# Designing a minibinder against a Burkholderia protein

The target was a pyridoxamine 5'-phosphate oxidase N-terminal domain-containing protein from Burkholderia.

Target sequence: MNDRAPLTDDAIAFIREQAFLIVATADADGNSDCSYRGRQPRTDGSFEPLVDMPDRRTLVLPDFAGNNLFNTIGNLLVNPAIALLFVDFVRQTTWLVQGRATIDEDAGSRAHLWPDARRYVVVEVAQAQARADAALPPLVLA

Starting binder sequence: GLEELLERAKNAIRTLPVGNSPKKAGAIAELFLIKMMIKNGMVKSKELIERLEKEVKENIKILRS

Modelled complex:
Amino acid sequence: MNDRAPLTDDAIAFIREQAFLIVATADADGNSDCSYRGRQPRTDGSFEPLVDMPDRRTLVLPDFAGNNLFNTIGNLLVNPAIALLFVDFVRQTTWLVQGRATIDEDAGSRAHLWPDARRYVVVEVAQAQARADAALPPLVLA
Amino acid sequence: GLEELLERAKNAIRTLPVGNSPKKAGAIAELFLIKMMIKNGMVKSKELIERLEKEVKENIKILRS
């Protein structure tokens, strides 16, 4: 494996364990959009993956009709910069993924992961960093 | 903790070059995490909540300008 690629084994393992992420984009005028996305449930009670990482430089998010990333996609058409923040409250750490995104309009391209996705946000990852020096405070889970 | 995360986001915002970048998007994401944690009752100190809400609001305005 190329150990200089931004998605290291540790990053991939951390990201695969998370139930949600925070997505941040901005338009050309600096108006930001930020939201969080959870995993899509299946009918058997299990969950579809949060993201796919087909290689060590690429991360993919699905877009669903009922969970529209409309503002995110609109921003990406004029400003491809994107950040994804993965959060683990138990480990009190985050992993920040930064890069540039394109839109894949071929719904079939990843239908094996997300049968109902309309399209995908495909992120070319520039950096993926654990943010341990900005670790979350201890939390008591409700 | 959260104060450290906020200060890192603030420093990144104030030192970013003009224009949009993945680093700016990263700062936006970190400010949003703080907002979300406050909204979901994950911060217990009223004094800390008031400080964080003020700082997050001000730094979001800076990102827009």

All structures and binding outcomes here were predicted by computer, and none was measured in an experiment.

## Step 1: A25E

With A25E, in its second helix, the binder was predicted to bind worse. Ala25 had rested against Ile82 and Ala83 on a target strand, whereas the glutamate variant could not be placed on the target with confidence. Burying a charge against this nonpolar patch probably cost too much, since a carboxylate needs polar partners to replace the water it sheds. The starting design was kept.

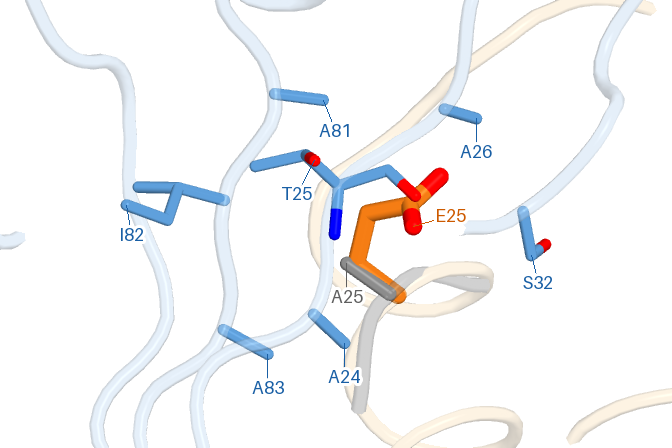
A25E, with the old side chain in gray, the new one in orange, and target residues including Ala24, Ile82 and Ala83 in blue. Each close-up shows one of several predicted models, with close polar atoms joined by dashes; the text counts only contacts that most of the models share.

## Step 2: L5V

Predicted affinity decreased with L5V, in the binder's first helix. Leu5 had only grazed the target's Ala134, yet no reliable complex emerged with valine. So faint a contact hardly explains the loss. Valine is shorter and less suited to helices than leucine, and it may have unsettled the binder's own fold. Leucine stayed.

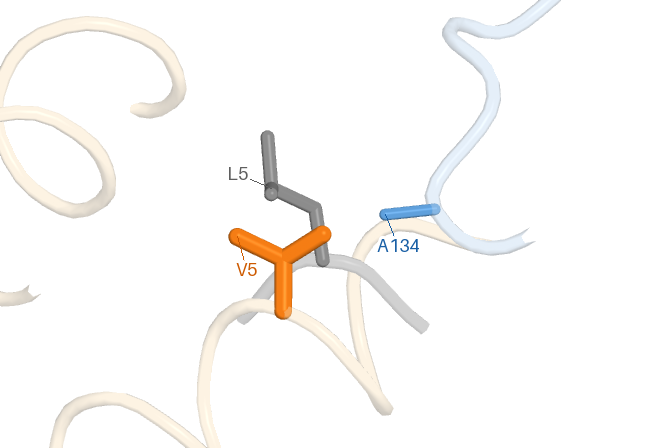
L5V beside the target's Ala134.

## Step 3: A29F

The A29F substitution, in the second helix, lowered predicted affinity and was discarded. The binder's Ala29 had sat against the target's Leu85, and with phenylalanine the binding arrangement became uncertain. Where a helix lies close to a strand, there may be room for a methyl group but not for an aromatic ring, so crowding was the likely cause.

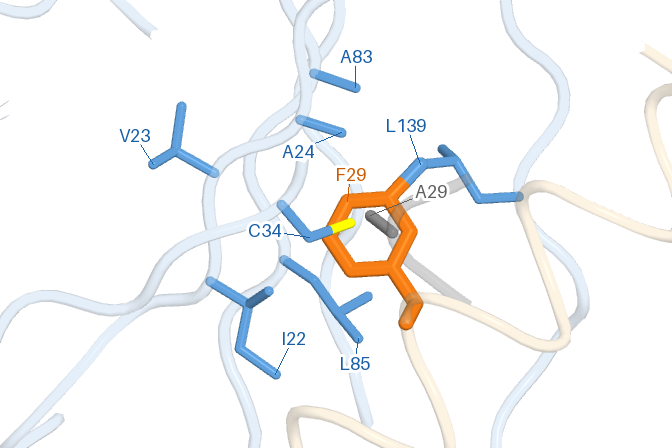
A29F among target residues including Ile22, Cys34, Ala83 and Leu85.

## Step 4: L16I

L16I, in the loop after the first helix, left predicted affinity about the same. Neither leucine nor isoleucine made a lasting contact with the target. Elsewhere, the binder's Phe32 gained packing against the target's Tyr36, but this brought no clear benefit, and the substitution was not carried forward.

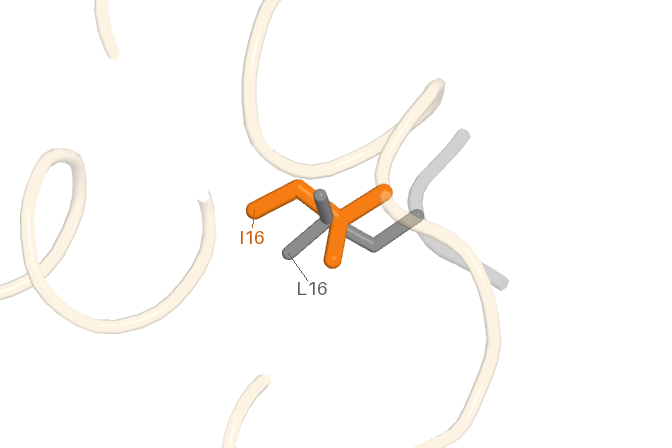
L16I, with no target residue near enough to be drawn.

## Step 5: M42I

The binder carrying M42I, in the loop after the second helix, was predicted to bind worse. Met42 had nestled against the target's Phe89 and Leu139, while the isoleucine variant had no dependable placement. Both side chains are hydrophobic, which suggests that shape mattered: flexible methionine can reach where a shorter, branched residue cannot. Methionine was retained.

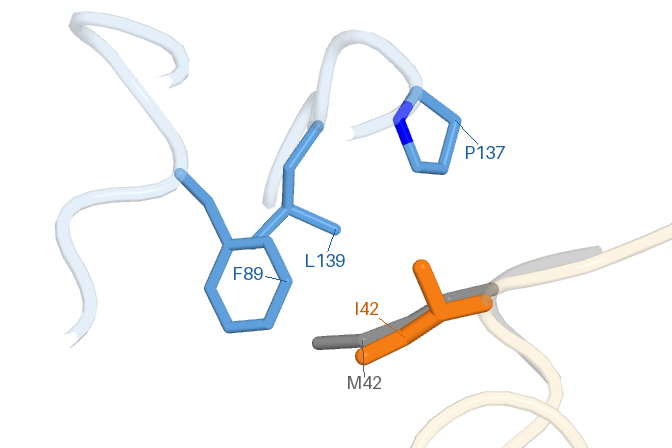
M42I near the target's Phe89, Pro137 and Leu139.

## Step 6: E4R

Reversing a charge in the first helix with E4R made little difference to predicted affinity. The binder's Glu4 had just brushed the target's Asp133. Arginine could in principle have paired with that aspartate, but it formed no persistent contact, perhaps because it remained free in the solvent. The substitution was set aside.

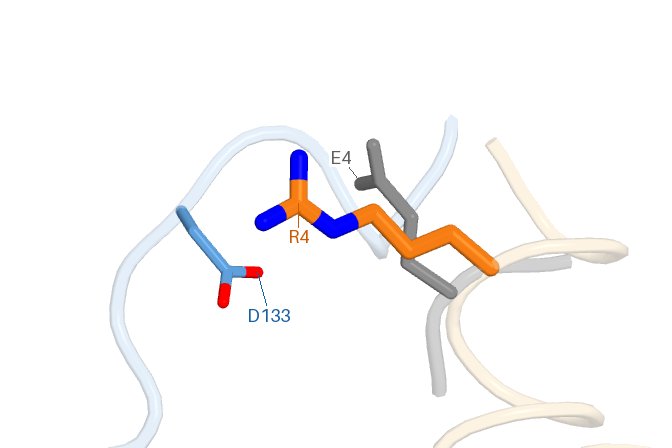
E4R and the target's Asp133.

## Step 7: L5I

With L5I, the binder was predicted to bind about as well as the best design so far. Ile5 packed against the target's Ala135, replacing leucine's marginal contact with the target's Ala134. Isoleucine branches next to the backbone just as valine does, so the loss in step 2 more likely reflected missing bulk than branching alone. Leu5 was kept.

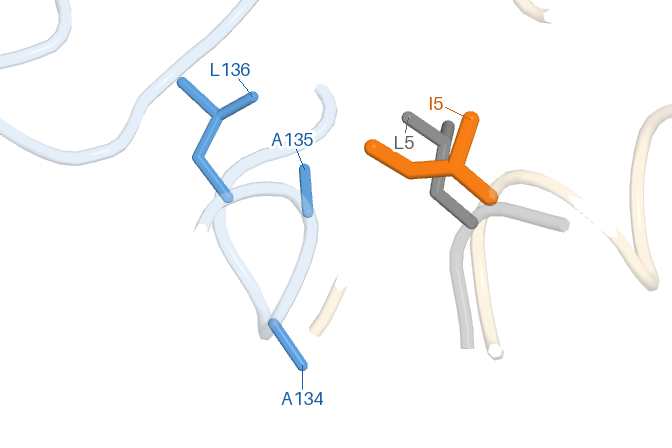
L5I alongside target residues Ala134, Ala135 and Leu136.

## Step 8: K23N

K23N, near the start of the second helix, decreased predicted affinity and was dropped. The binder's Lys23 had made only glancing contact with the target's Gln98, and the asparagine variant gave no trustworthy complex. That contact offers little explanation, although asparagine's weak tendency to form helices may have contributed.

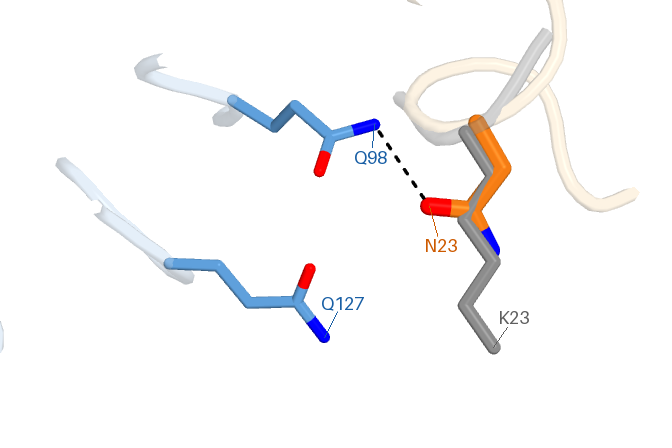
K23N with the target's Gln98 and Gln127.

## Step 9: A25I

Predicted affinity held roughly steady with A25I, in the second helix. Ile25 kept alanine's contacts with the target's Ile82 and Ala83 and also reached its Ala24, Thr25, Ala26 and Ala81. However, the binder's Pro22 lost its packing against the target's Gln98 and Gly99, possibly cancelling the gain. Tolerance of isoleucine suggests that glutamate's problem here was charge more than size. Alanine remained.

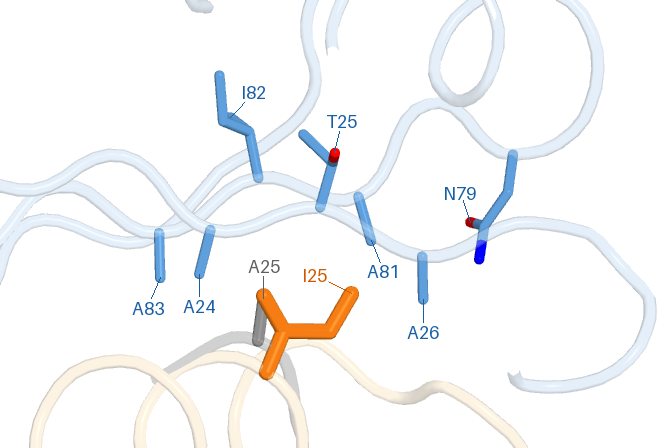
A25I facing target residues including Ala24, Thr25, Ala26, Ala81, Ile82 and Ala83.

## Step 10: S21N

The S21N variant, altered just before the second helix, was predicted to bind worse. The binder's Ser21 had scarcely met the target's Ala81, and with asparagine the binder's position was left in doubt. Serine often caps the start of a helix by hydrogen bonding to its backbone, so a disturbed cap is one possible reason. Serine was kept.

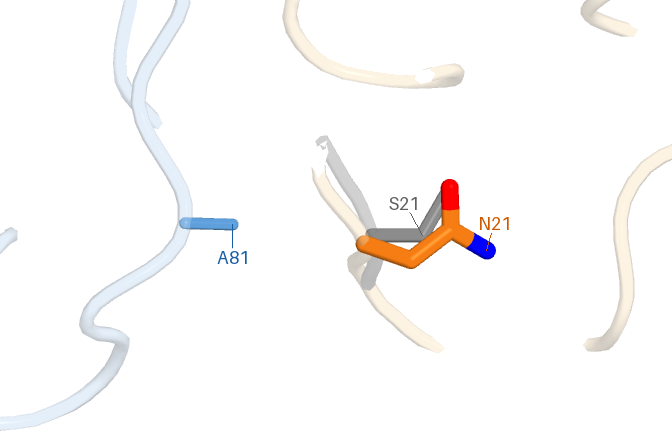
S21N next to the target's Ala81.

## Step 11: M37L

M37L, late in the second helix, had no clear effect on predicted affinity. Leucine preserved methionine's packing against the target's Phe89 and Pro137 but not Leu136, and the binder's Glu4 came near the similarly charged Asp133 of the target. This patch apparently accepted either hydrophobic side chain. The substitution was not adopted.

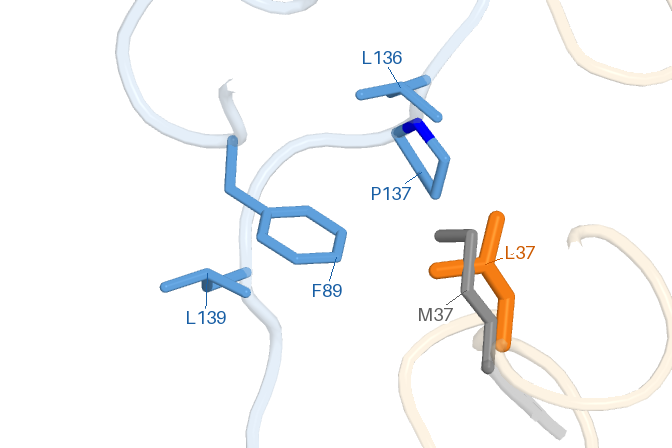
M37L among the target's Phe89, Leu136, Pro137 and Leu139.

## Step 12: G1Y

Predicted affinity fell with G1Y, at the binder's amino terminus. Gly1 had lightly touched the target loop from Ala134 to Pro137, and no convincing complex was obtained with tyrosine. A large ring may have crowded that loop, though the uncertain structure could not confirm this. The starting design remained the best design so far.

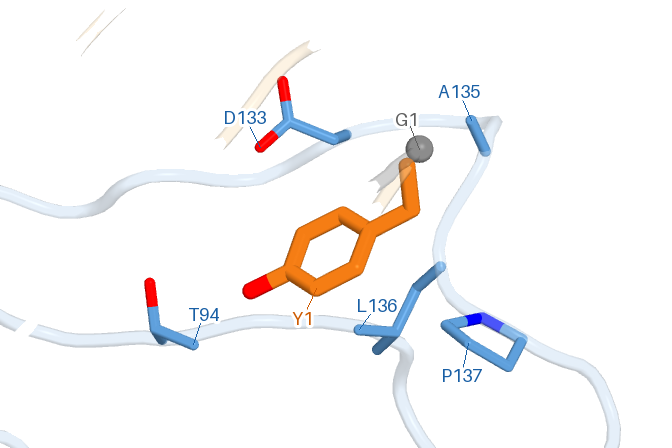
G1Y near target residues Thr94, Asp133, Ala135, Leu136 and Pro137.

## Step 13: K10E

With K10E, in the first helix, the binder was predicted to bind far better, and this became the best design so far. Neither Lys10 nor Glu10 made a steady contact with the target, but the binder shifted its position. Its Pro22 gained packing against the target's Arg100, its Glu30 against the target's Leu85, and its Met42 against the target's Pro137. The binder's Arg8 was no longer close to the target's positive Arg131, while binder residues Leu2 and Asn20 lost their packing against the target's Pro137 and Asn79, respectively.

The benefit therefore appeared to be indirect. Reversing the charge may have altered interactions within the binder, favoring a fit with better packing and less repulsion.

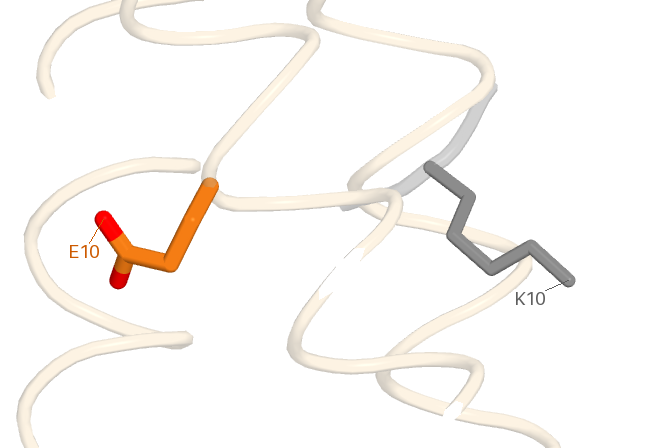
K10E, with the old binder laid onto the new pose and no target residue close enough to be drawn.

## Step 14: R51N

Added to the K10E design, R51N in the third helix decreased predicted affinity. Arg51 had formed a salt bridge with the target's Asp133, hydrogen bonded to that residue's backbone and packed against the target's Ala135. Asparagine kept only the packing, and the binder's Leu48 lost contact with the target's Leu136. A short, neutral side chain presumably could not replace arginine's reach and charge, so Arg51 stayed.

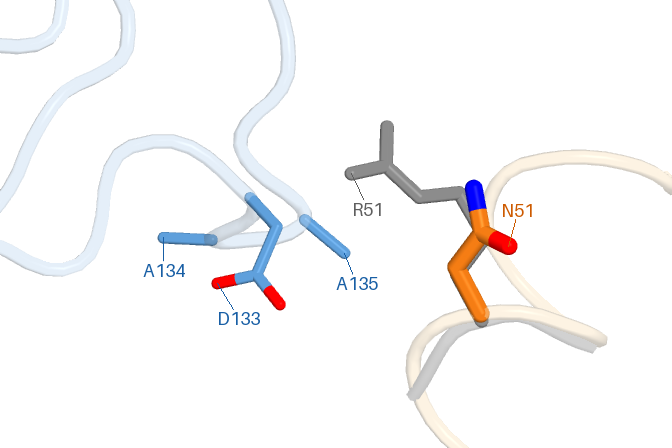
R51N beside the target's Asp133, Ala134 and Ala135.

## Step 15: L48H

The binder with L48H, also in the third helix, was predicted to bind worse. Leu48 had lain across the target's Ala135, Leu136 and Pro137. Histidine still packed against the proline and formed a hydrogen bond to the alanine's backbone. Meanwhile, the binder's Met37 lost contact with the target's Pro137, and the binder's Arg51 lost its hydrogen bond to the target's Asp133 backbone. The new polar bond apparently did not repay these losses, and leucine was retained.

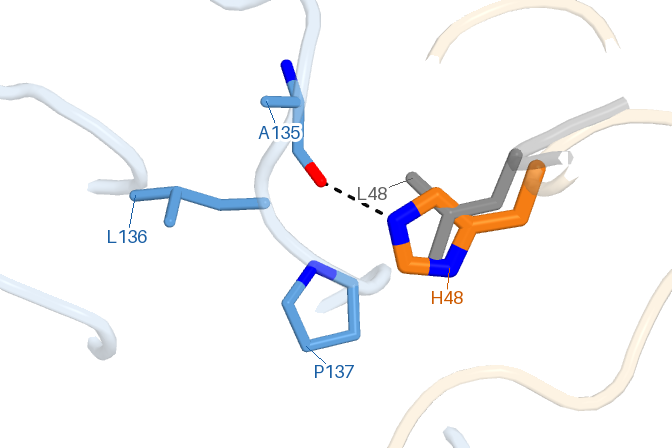
L48H against target residues Ala135, Leu136 and Pro137.

## Step 16: N20F

Predicted affinity was essentially unchanged by N20F, in the loop before the second helix. Asn20 had made a backbone hydrogen bond to the target's Arg100, whereas phenylalanine packed against the target's Thr25, Ala26 and Ala81. The binder's Ala25 and Phe32 gained contacts with the target's Ala24 and Tyr36, respectively, while the binder's Ile28 parted from the target's Ser32. These exchanges seemed to balance, and Asn20 was kept.

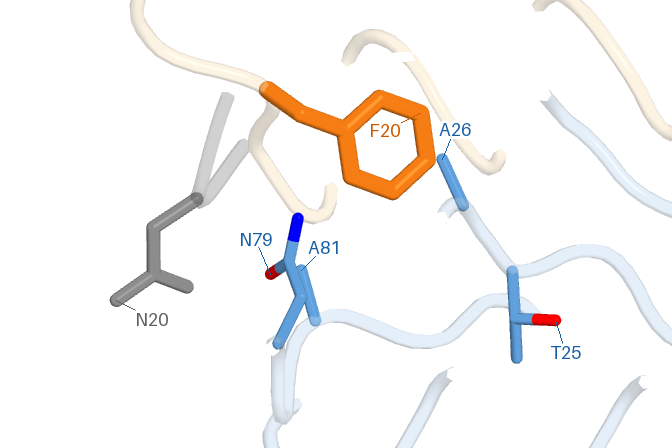
N20F, with the old binder laid onto the new pose, near the target's Thr25, Ala26, Asn79 and Ala81.

## Step 17: L52I

L52I, in the third helix, reduced predicted affinity and was rejected. Leu52 had packed against the target's Ala135, which isoleucine only skimmed. The binder's Pro22 also lost contact with the target's Gly99 and Arg100, as did the binder's Glu30 with the target's Leu85. New contacts from binder residues Val18, Lys24 and Phe32 to target residues Asp29, Gly30 and Tyr36, respectively, did not appear to compensate. Moving the side chain's branch may have changed how the whole binder sat.

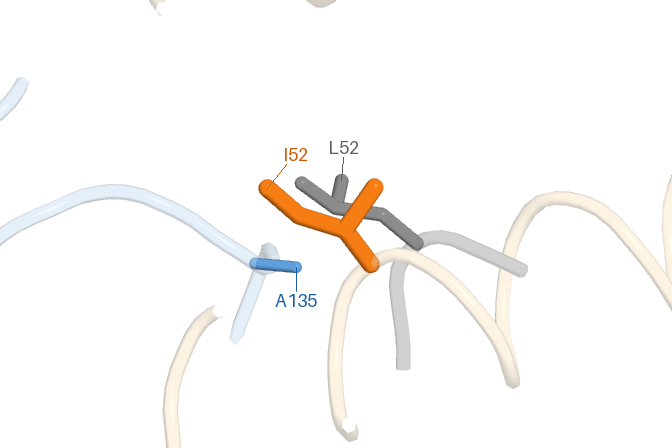
L52I and the target's Ala135.

## Step 18: I49Q

Predicted affinity increased with I49Q, in the third helix, and the substitution joined K10E in the best design so far. Neither isoleucine nor glutamine steadily touched the target, so the contacts do not explain the gain. Glutamine is polar and comfortable in helices, and it may have suited the binder's own structure better.

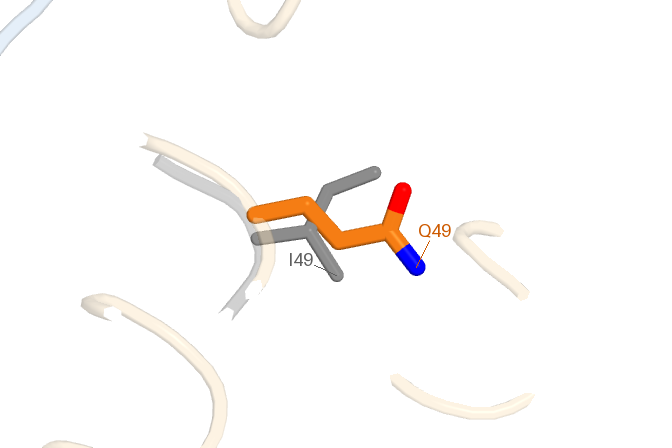
I49Q, with no target residue within drawing range.

## Step 19: K23T

With K23T, in the second helix, the binder was predicted to bind much as before, and the substitution was not kept. Threonine, like lysine, only grazed the target's Gln98. Lysine's charge thus seemed dispensable here, although asparagine had been tried in the starting design, which limits any comparison with step 8.

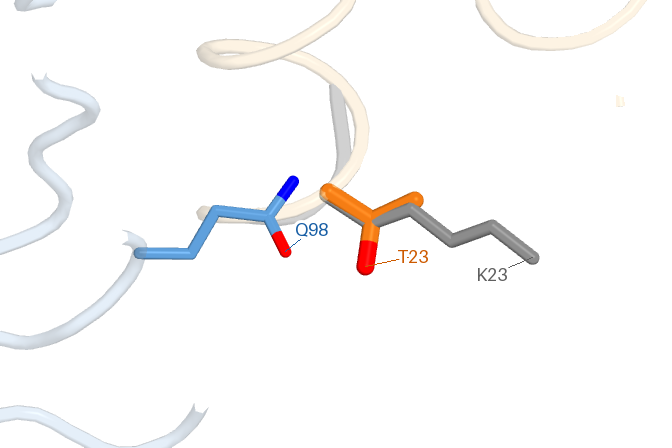
K23T near the target's Gln98.

## The resulting design

The best design overall carried K10E and I49Q and was predicted to bind far better than the starting binder, with a confidently modelled interface.

Final binder sequence: GLEELLERAENAIRTLPVGNSPKKAGAIAELFLIKMMIKNGMVKSKELQERLEKEVKENIKILRS

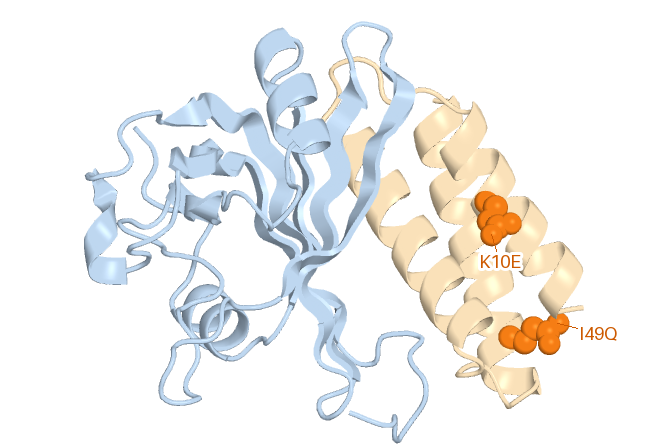
The whole final complex, with the target in pale blue, the binder in pale orange, and the side chains changed by K10E and I49Q as orange spheres.

## What this target wants from a binder

The predictions favored a largely hydrophobic second helix laid across the target's strands. Binder residues Ala25 and Ala29 sat against the target's Ala24 and Leu85, while the binder's larger Ile28, Phe32, Leu33 and Met36 covered a target surface including Ile22, Cys34, Tyr36 and Val87. At one end, the binder's Pro22 met the target's Gln98 to Arg100. At the other, the binder's Met37 and Met42 together covered the target's Phe89, Leu136 and Pro137. Leucine was tolerated at binder position 37 and isoleucine at 25, without gain.

On the binder's third helix, the predictions favored leucines at 48 and 52 against the target loop around Ala135, and a long, positive arginine at 51 for the target's Asp133. The binder's Glu55 also paired with the target's Arg131. Away from the interface, glutamate was preferred at binder position 10 and glutamine at 49.

In the binder, the predictions argued against a negative charge at 25, aromatic bulk at 1 or 29, valine at 5, isoleucine at 42 or 52, histidine at 48, and asparagine at 21, 23 or 51. They favored preserving the existing hydrophobic face, with the gains coming from positions that had no steady contact with the target.